# Editing a nanobody against a bacterial epimerase/dehydratase domain

The binder covered the exposed edge of a β-strand, the loop that follows it and the end of a nearby helix, a surface offering free backbone groups, aromatic rings and a few charges. The target was a bacterial NAD-dependent epimerase/dehydratase domain-containing protein, and the binder a 126-residue nanobody.

Target sequence: MNFWRDKRVIVTGGAGFLGSYIVKKLKKRGCKNIFVPLVEDYDLTKEKNVIRLYKDYPADIVIHLAAVVGGIGANRENPGKFYYDNLVMGAMLMEYARQFKVDKFVALGTIRF

Starting nanobody: QVQLQESGGGLVQAGGSLRLSCAASGGTSSLLAMAWFRQAPGKAREFAAGIRLFSGSADYEDSVKGRFTISRDNAKNTMYLQMNSLKPEDTAVYYCAAAESLIGAKLNILKYYDYWGKGTQVTVSS

This is the structural model for those sequences.
Amino acid sequence: MNFWRDKRVIVTGGAGFLGSYIVKKLKKRGCKNIFVPLVEDYDLTKEKNVIRLYKDYPADIVIHLAAVVGGIGANRENPGKFYYDNLVMGAMLMEYARQFKVDKFVALGTIRF
Amino acid sequence: QVQLQESGGGLVQAGGSLRLSCAASGGTSSLLAMAWFRQAPGKAREFAAGIRLFSGSADYEDSVKGRFTISRDNAKNTMYLQMNSLKPEDTAVYYCAAAESLIGAKLNILKYYDYWGKGTQVTVSS
């Protein structure tokens, strides 16, 4: 039995360098149901959009890569705000994953200097 | 594996209505979205309407907003397109399509759709 075949997967940051590789590997492993949110459609620093994401695309597994690729949004002029937004995004995604009964939440977050 | 069968096309006078149906069978549990695309003679296939299968939310091409309504019946695995106030420029072959994977929120990207029906002709006479 292929573990991935019946899994619904969301990959945040899935259009980035690492994310596109992860999506390719999931498809190669037989995962068919994959959604990759883009920032222009789902600004995940906003709670309403995190809720909308999970309503639009129910998931069994969420792979959160956005913090690994430098986050979502244009917070360059405010490094502290950028850091805050990434932490809040991760926390919201994880809490709503719990509320929407996502089976597994995987975060590859690394603090960048 | 997923098979799509359209029905409900035909000839109608301008101002009239038609309801298209698309029955899905096979491994439909992997689908994220379904949509109607249309192709007029000599033109590219273009998006008309799409629906997200879990939320039921829908997107429409600007020229059909307010006239077309997409819906689905989960128990029957069937998507519908209610077309009201039809115009001659709505004349086209209407294709049902289904997608397993999406990047972004847009439902109008033709290459995301993995499965297609054979199409049903809609002709609107003036």

All structures and outcomes here were computed, so statements about binding are predictions rather than measurements. Numbering runs sequentially along each chain, not by an antibody scheme.

At the start, the binder's CDR3 ran along the target's strand from Asn33 to Val36 and reached Asp41. CDR1 lay over the target's Asn33, Phe35 and Tyr57, and CDR2 met its Asp56 and Pro58. Each candidate was made from the best design so far, called the parent.

## Candidate 1

The edit was leucine 102 to aspartate, in CDR3. The leucine had made backbone hydrogen bonds with the target's Ile34 and Val36 and packed against Phe35 and Tyr57. Relative to the parent, the predicted interaction was weaker, and the edit was dropped. No reliable pose emerged, plausibly because a carboxylate is costly to bury against aromatic rings.

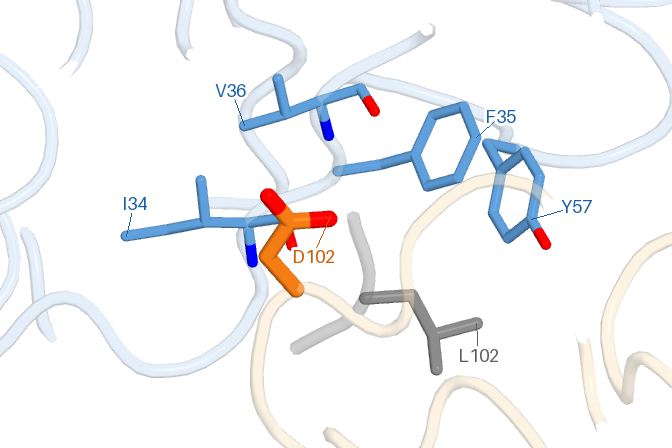
Leucine 102 to aspartate, overlaid on the parent's pose, with the old side chain gray, the new one orange and the target's Ile34, Phe35, Val36 and Tyr57 blue. Dashes in these pictures mark polar contacts in a single prediction; only those that persist from model to model count as bonds in the text.

## Candidate 2

Glutamate 100, which lay against the target's Lys32, was changed to proline. This was a probable improvement and became the parent. Proline kept that contact, and the binder's Ser101 gained a hydrogen bond to the target's Ile34 backbone, although Ser55 lost its bond to the target's Asp56 and Ala105 left the target's Tyr42. Proline may have steadied the loop where it meets the strand.

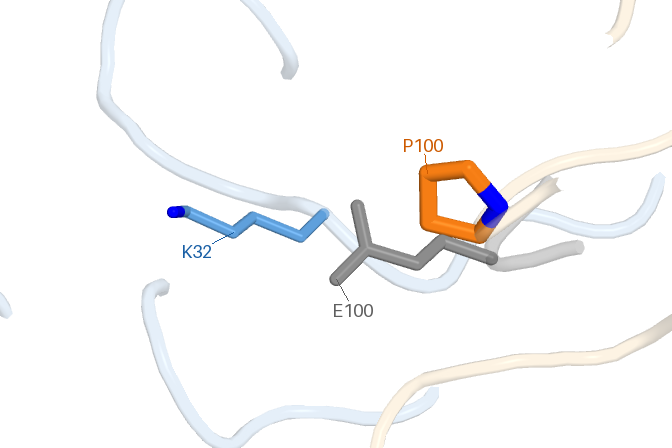
Glutamate 100 to proline, beside the target's Lys32.

## Candidate 3

Isoleucine 103 went to phenylalanine and tyrosine 115 to tryptophan. The isoleucine had rested on the target's Val36 and Leu38, while the tyrosine only grazed Lys32. With both edits, engagement looked likely to be impaired, so the parent stayed. The model could not place the binder with confidence. A ring at 103 may have been too bulky, but neither edit was tested alone.

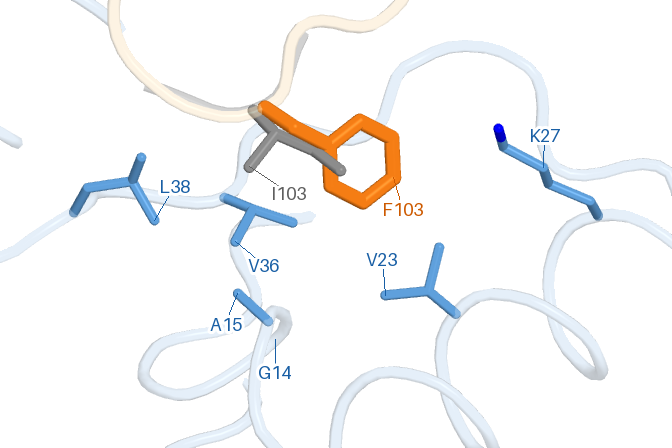
Isoleucine 103 to phenylalanine, near the target's Ala15, Val36 and Leu38.

## Candidate 4

Leucine 102, still paired with the target's strand and packed on Phe35, was changed to valine. The predicted interaction was far weaker than the parent's, and the edit was discarded. With no dependable pose, I could only infer that hydrophobicity was not enough: valine is shorter and branches close to the backbone.

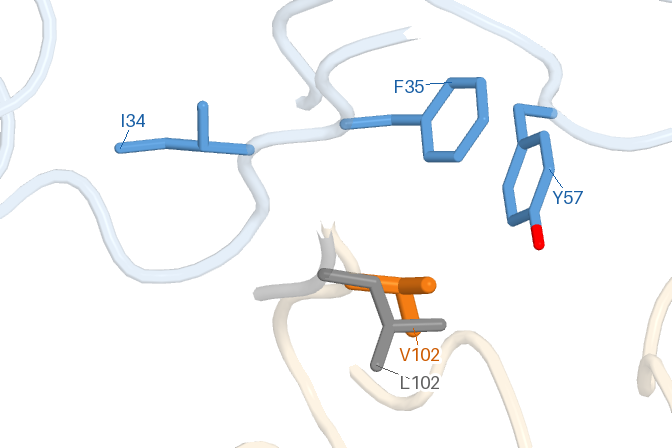
Leucine 102 to valine, with the target's Ile34, Phe35 and Tyr57.

## Candidate 5

The edit was glycine 104 to phenylalanine, at a residue whose backbone hydrogen-bonded to that of the target's Val36. The probable result was a large impairment, and glycine was retained. The complex had no well-defined pose. So close an approach may leave no room for a ring, or may need backbone angles that glycine adopts most easily.

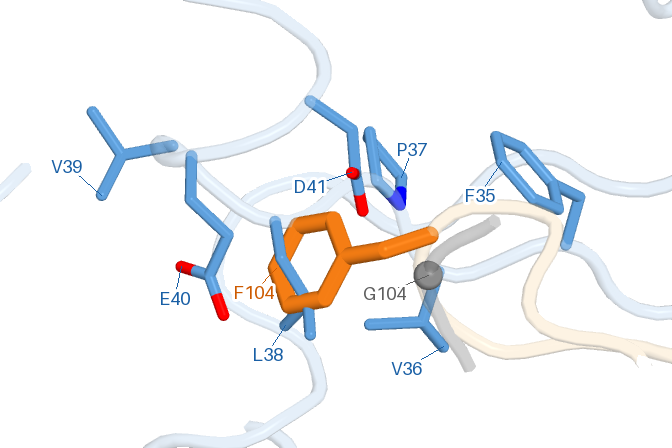
Glycine 104 to phenylalanine, overlaid on the parent's pose, along the target's Phe35 to Asp41.

## Candidate 6

Leucine 31 went to arginine and leucine 102 to glutamate. The first had scarcely reached the target's Asn33, and the second sat on the strand against Phe35. Engagement was expected to be severely impaired, and neither edit was kept. No convincing pose formed. An acid at 102 echoed candidate 1, though the arginine may have contributed.

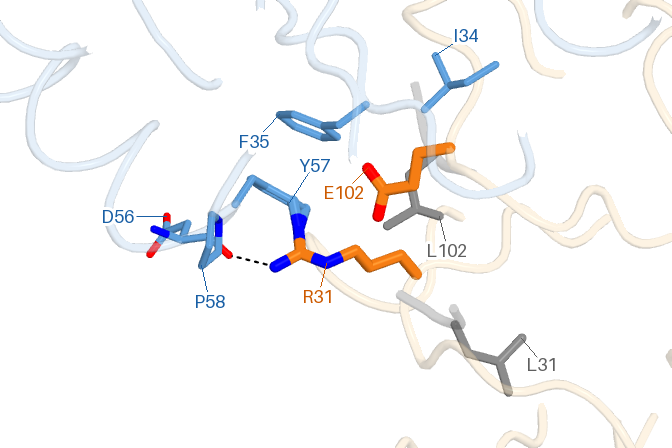
Leucine 31 to arginine and leucine 102 to glutamate, near the target's Ile34, Phe35 and Tyr57.

## Candidate 7

Phenylalanine 54 went to leucine and serine 101 to aspartate. The CDR2 ring had lain against the target's Asp56 and Pro58, while the serine hydrogen-bonded to the backbone of Lys32 and Ile34 and packed on Ile34. The modelled interaction became much weaker, so the parent stood. The pose was uncertain. Aspartate cannot donate a hydrogen bond as a hydroxyl does, which may have mattered, as may the lost ring.

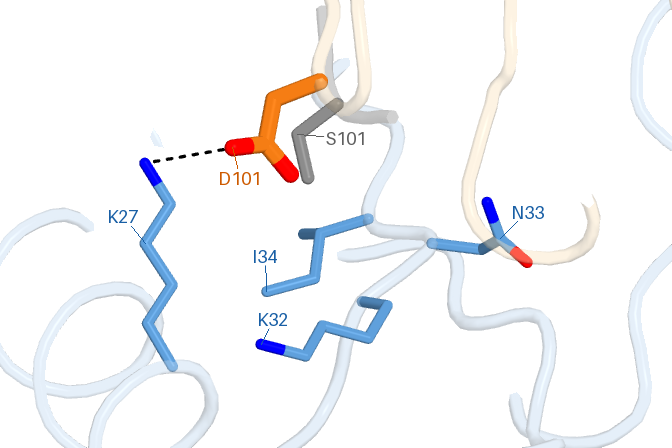
Serine 101 to aspartate, with the target's Lys27, Lys32, Asn33 and Ile34.

## Candidate 8

Phenylalanine 54, on the target's Asp56 and Pro58, went to histidine. Alanine 105, which touched the target's Asp41 and bonded to it through the binder's backbone, went to threonine. The pair was a probable improvement and was carried forward. His54 now packed on the target's Asp56 and Tyr57, and Thr105 added a side-chain hydrogen bond to Asp41, while the binder's Leu32 lost touch with Asn33. Both edits put polar groups beside target acids, which probably suited them, but the credit could not be divided.

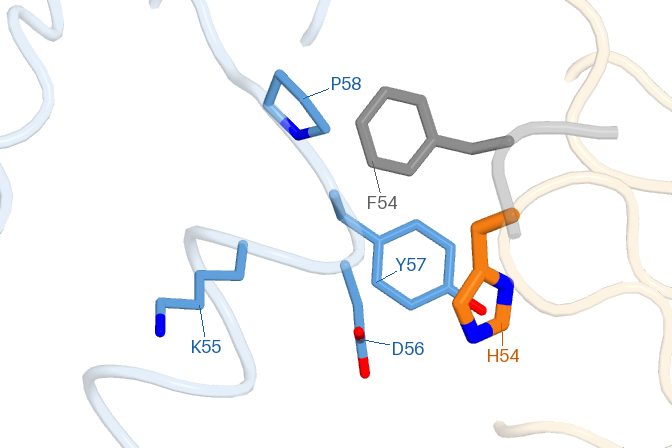
Phenylalanine 54 to histidine, with the target's Lys55, Asp56, Tyr57 and Pro58.

## Candidate 9

Proline 100 and serine 101 both went to lysine. The proline had touched the target's Lys32, and the serine had bonded to the backbone of Lys32 and Ile34. Engagement was predicted to suffer badly, and the candidate was set aside. It gave no trustworthy pose. The added positive charges may have been repelled by the target's Lys27 and Lys32, and the serine hydroxyl was gone too.

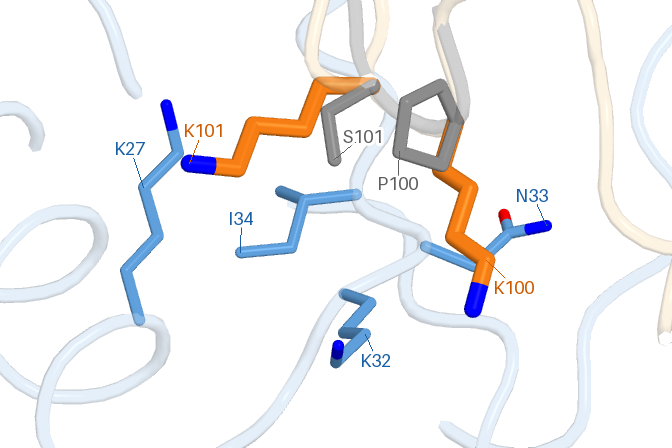
Proline 100 and serine 101 to lysine, overlaid on the parent's pose, near the target's Lys27, Lys32 and Ile34.

## Candidate 10

Leucine 32 went to tyrosine and leucine 102 to isoleucine. Both had packed on the target's Phe35, with the CDR1 residue also reaching Tyr57. Against the parent, the computed interaction was far weaker, and the pair was dropped. The binder found no settled pose. Isoleucine shares valine's β-branch, so I suspected position 102, though this candidate could not separate the edits.

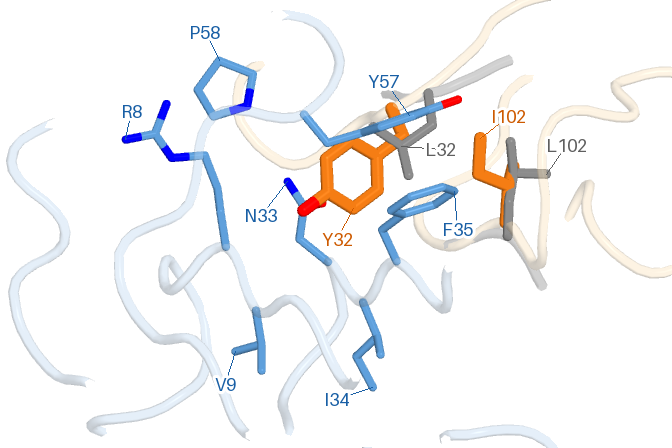
Leucine 32 to tyrosine and leucine 102 to isoleucine, near the target's Asn33, Phe35 and Tyr57.

## Candidate 11

Leucine 32 went to phenylalanine, proline 100 to isoleucine and glycine 104 to lysine. The old residues had met, respectively, the target's Phe35 and Tyr57, its Lys32, and its Val36 backbone. Together the edits were a probable impairment, and a large one, leaving the parent unchanged. No pose was reliable. Losing the glycine, already costly in candidate 5, could have been enough.

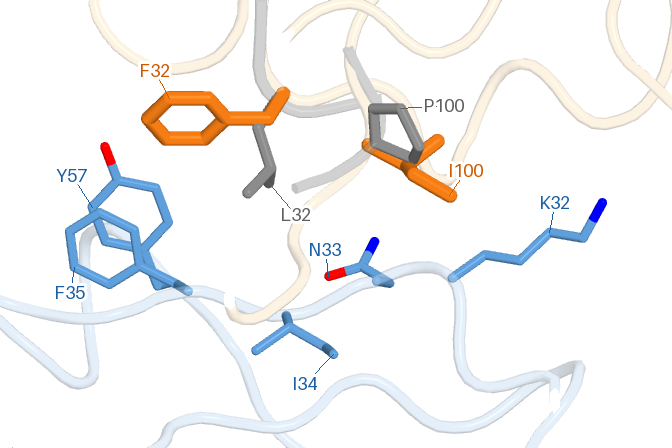
Leucine 32 to phenylalanine and proline 100 to isoleucine, overlaid on the parent's pose, with the target's Lys32, Phe35 and Tyr57.

## Candidate 12

Serine 30 went to arginine and leucine 32 to tyrosine. The serine's backbone had bonded to the target's Asn33, and the leucine had covered Phe35 and Tyr57. Engagement looked likely to be enhanced, and this became the parent. Both new residues kept those contacts and also packed on Asn33. The binder's His54 gained a hydrogen bond to the target's Tyr57, and Pro100 traded its contact with the target's Lys32 for a backbone bond to Asn33. Broader coverage by CDR1 probably helped, and tyrosine's acceptance here pointed toward the isoleucine as the trouble in candidate 10.

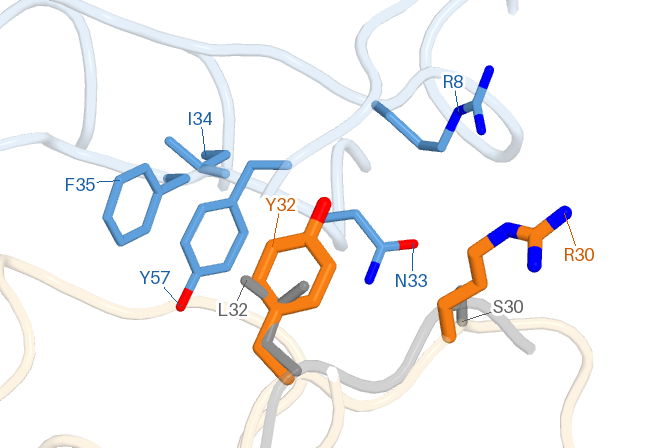
Serine 30 to arginine and leucine 32 to tyrosine, with the target's Arg8, Asn33, Phe35 and Tyr57.

## Candidate 13

Serine 29 went to aspartate, proline 100 to leucine and serine 101 to aspartate. Ser29 had no consistent contact, Pro100 bonded through its backbone to the target's Asn33, and Ser101 held the backbone of the target's Lys32 and Ile34. The predicted interaction was much weaker, and the edits were rejected. The pose was unresolved. Aspartate at 101 was shared with candidate 7, making it a suspect without isolating it.

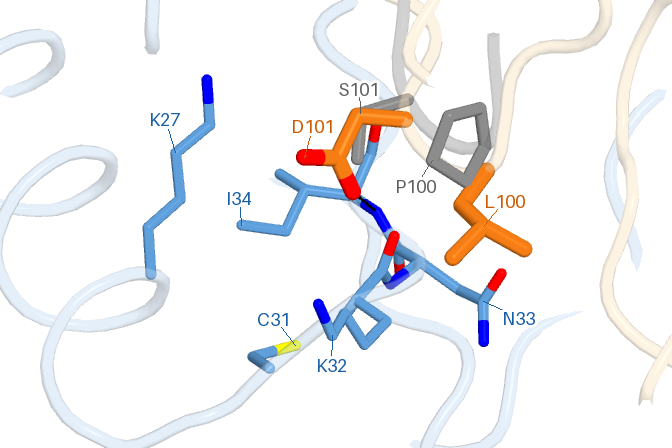
Proline 100 to leucine and serine 101 to aspartate, near the target's Lys27, Lys32, Asn33 and Ile34.

## Candidate 14

Leucine 102, paired with the target's Ile34 and Val36 and packed on Phe35, was changed to phenylalanine. This was a probable impairment, so leucine stayed. The backbone bonds survived, but the packing on Phe35 vanished, suggesting that a rigid ring could not settle where the leucine had.

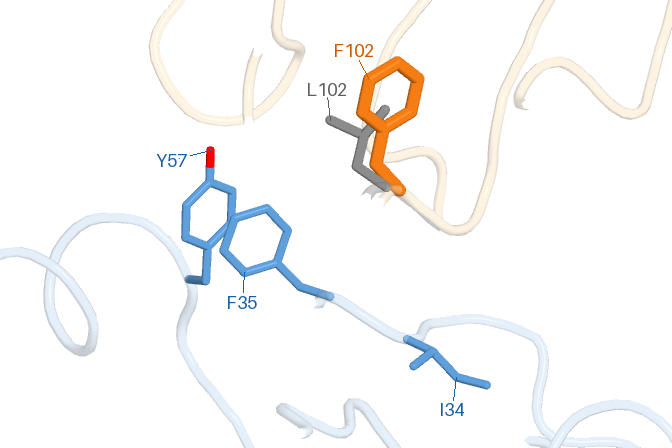
Leucine 102 to phenylalanine, with the target's Ile34, Phe35 and Tyr57.

## Candidate 15

Tyrosine 32 went to glutamate, serine 101 to glycine and glycine 104 to lysine. The tyrosine had covered the target's Asn33, Phe35 and Tyr57, while the other two bonded to its backbone at Lys32, Ile34 and Val36. Engagement was expected to be greatly impaired, and the parent was kept. No credible pose remained. Each edit disturbed an established contact, so none could be singled out.

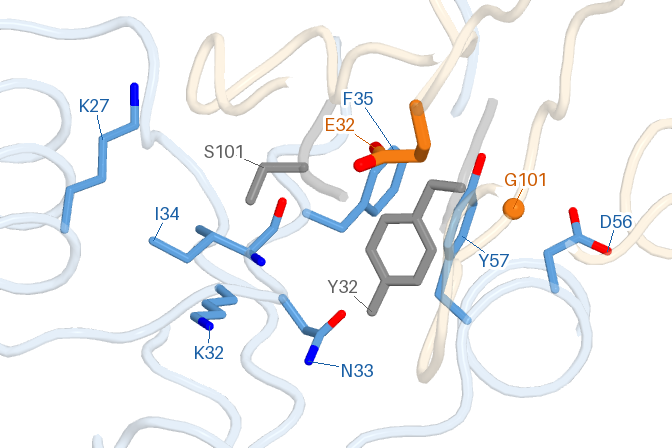
Tyrosine 32 to glutamate and serine 101 to glycine, near the target's Lys32, Ile34, Phe35 and Tyr57.

## Candidate 16

Tyrosine 32, on the target's Asn33, Phe35 and Tyr57, went to phenylalanine, and isoleucine 103, on its Val36 and Leu38, went to arginine. The modelled interaction was far weaker than the parent's, and neither edit was adopted. Phe32 kept the tyrosine's contacts and added the target's Ile34, while Arg103 touched Ala15 and Val36 but not Leu38. The binder's His54 lost its hydrogen bond and packing with the target's Tyr57 and touched Pro58 instead. A charge on a hydrophobic patch may have hurt, but the contacts did not fully explain so large a drop.

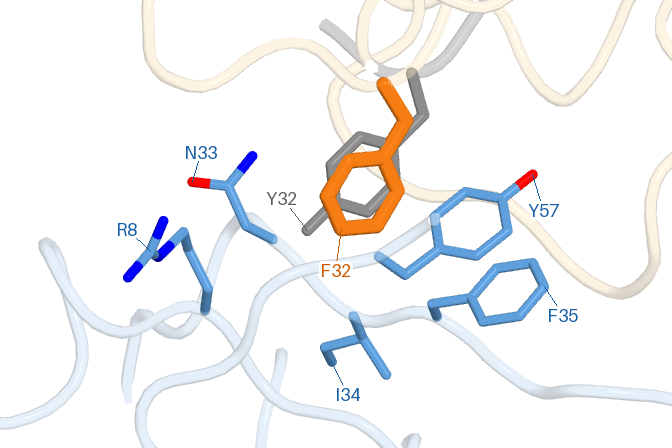
Tyrosine 32 to phenylalanine, with the target's Asn33, Ile34, Phe35 and Tyr57.

## Candidate 17

Arginine 30 went to leucine and leucine 102 to tyrosine. The arginine had packed on and bonded to the target's Asn33, and the leucine had paired with the strand at Phe35. A large impairment was probable, and the parent stood. The binder could not be placed reliably. A ring at 102 recalled candidate 14, although the edit at 30 may have added to the loss.

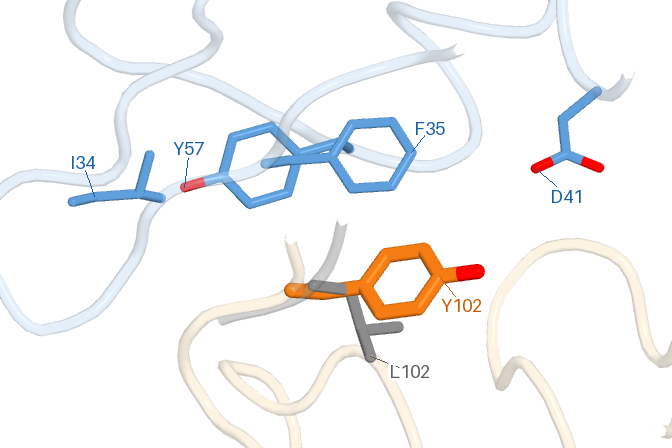
Leucine 102 to tyrosine, with the target's Ile34, Phe35, Asp41 and Tyr57.

## Candidate 18

Arginine 30 went to valine, proline 100 to threonine and leucine 102 to methionine. The first two had made backbone bonds to the target's Asn33, on which the arginine also packed, and the leucine had held the strand and Phe35. Engagement was predicted to be enhanced, and all three edits were kept.

Val30 retained only the backbone bond, and Met102 preserved the leucine's contacts. Thr100 kept the bond to the target's Asn33, added one to the Lys32 backbone and paired backbone to backbone with Ile34. The binder's Thr28 also bonded to the target's Asp6, and Thr105 reached Phe35. Threonine has the amide hydrogen that proline lacks, which may have extended the strand pairing, while flexible methionine seemed to fit where other substitutes had not. No edit was isolated.

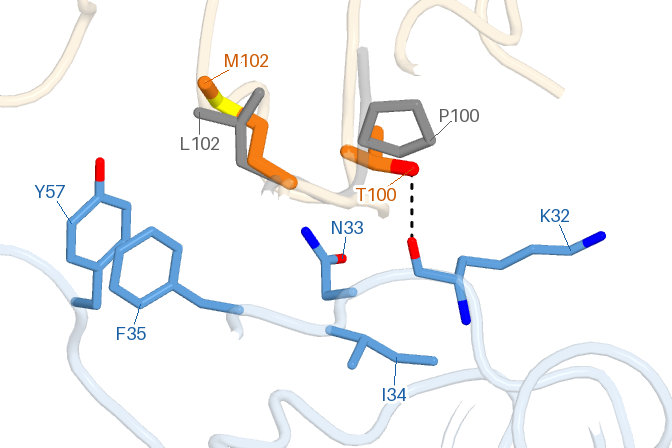
Proline 100 to threonine and leucine 102 to methionine, along the target's Lys32 to Phe35 and Tyr57.

## The final design

Candidate 18 was the best overall, with a confidently modelled interface and predicted binding far better than at the start. Its edited positions were Val30, Tyr32, His54, Thr100, Met102 and Thr105.

Final nanobody: QVQLQESGGGLVQAGGSLRLSCAASGGTSVLYAMAWFRQAPGKAREFAAGIRLHSGSADYEDSVKGRFTISRDNAKNTMYLQMNSLKPEDTAVYYCAAATSMIGTKLNILKYYDYWGKGTQVTVSS

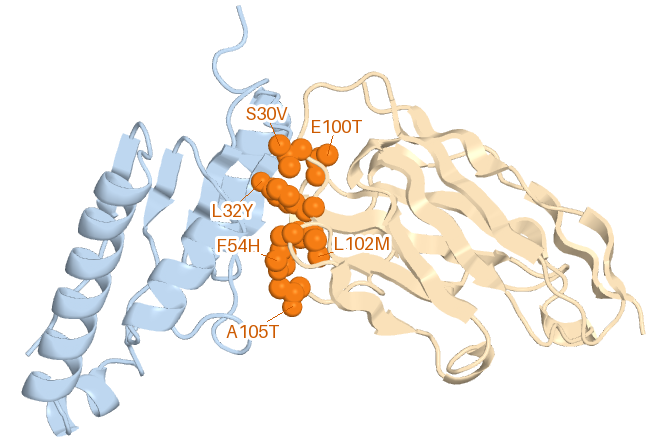
The whole final complex, with the target pale blue, the binder pale orange and side chains that differ from the start as orange spheres.

## What this target wants from a binder

The predictions favored a CDR3 that paired with the target's exposed strand, using the backbone of binder positions 100, 102 and 104 to meet Ile34 and Val36. The preferred side chains were threonine at 100, serine at 101 for the target's backbone, leucine or methionine at 102 for Phe35, isoleucine at 103 for Val36 and Leu38, glycine at 104, and threonine at 105 for Asp41.

Around that core, they favored the binder's Tyr32 over the target's Asn33, Phe35 and Tyr57, and its His54 beside Asp56 and Tyr57. Position 30 bonded through its backbone and accepted quite different side chains.

The clearest things to avoid were an acidic, β-branched or aromatic residue at 102 and a bulky one at 104. Replacing Ser101 or Ile103 also always accompanied weaker predicted binding, although that evidence, like the support for most of the retained residues, came from combined edits.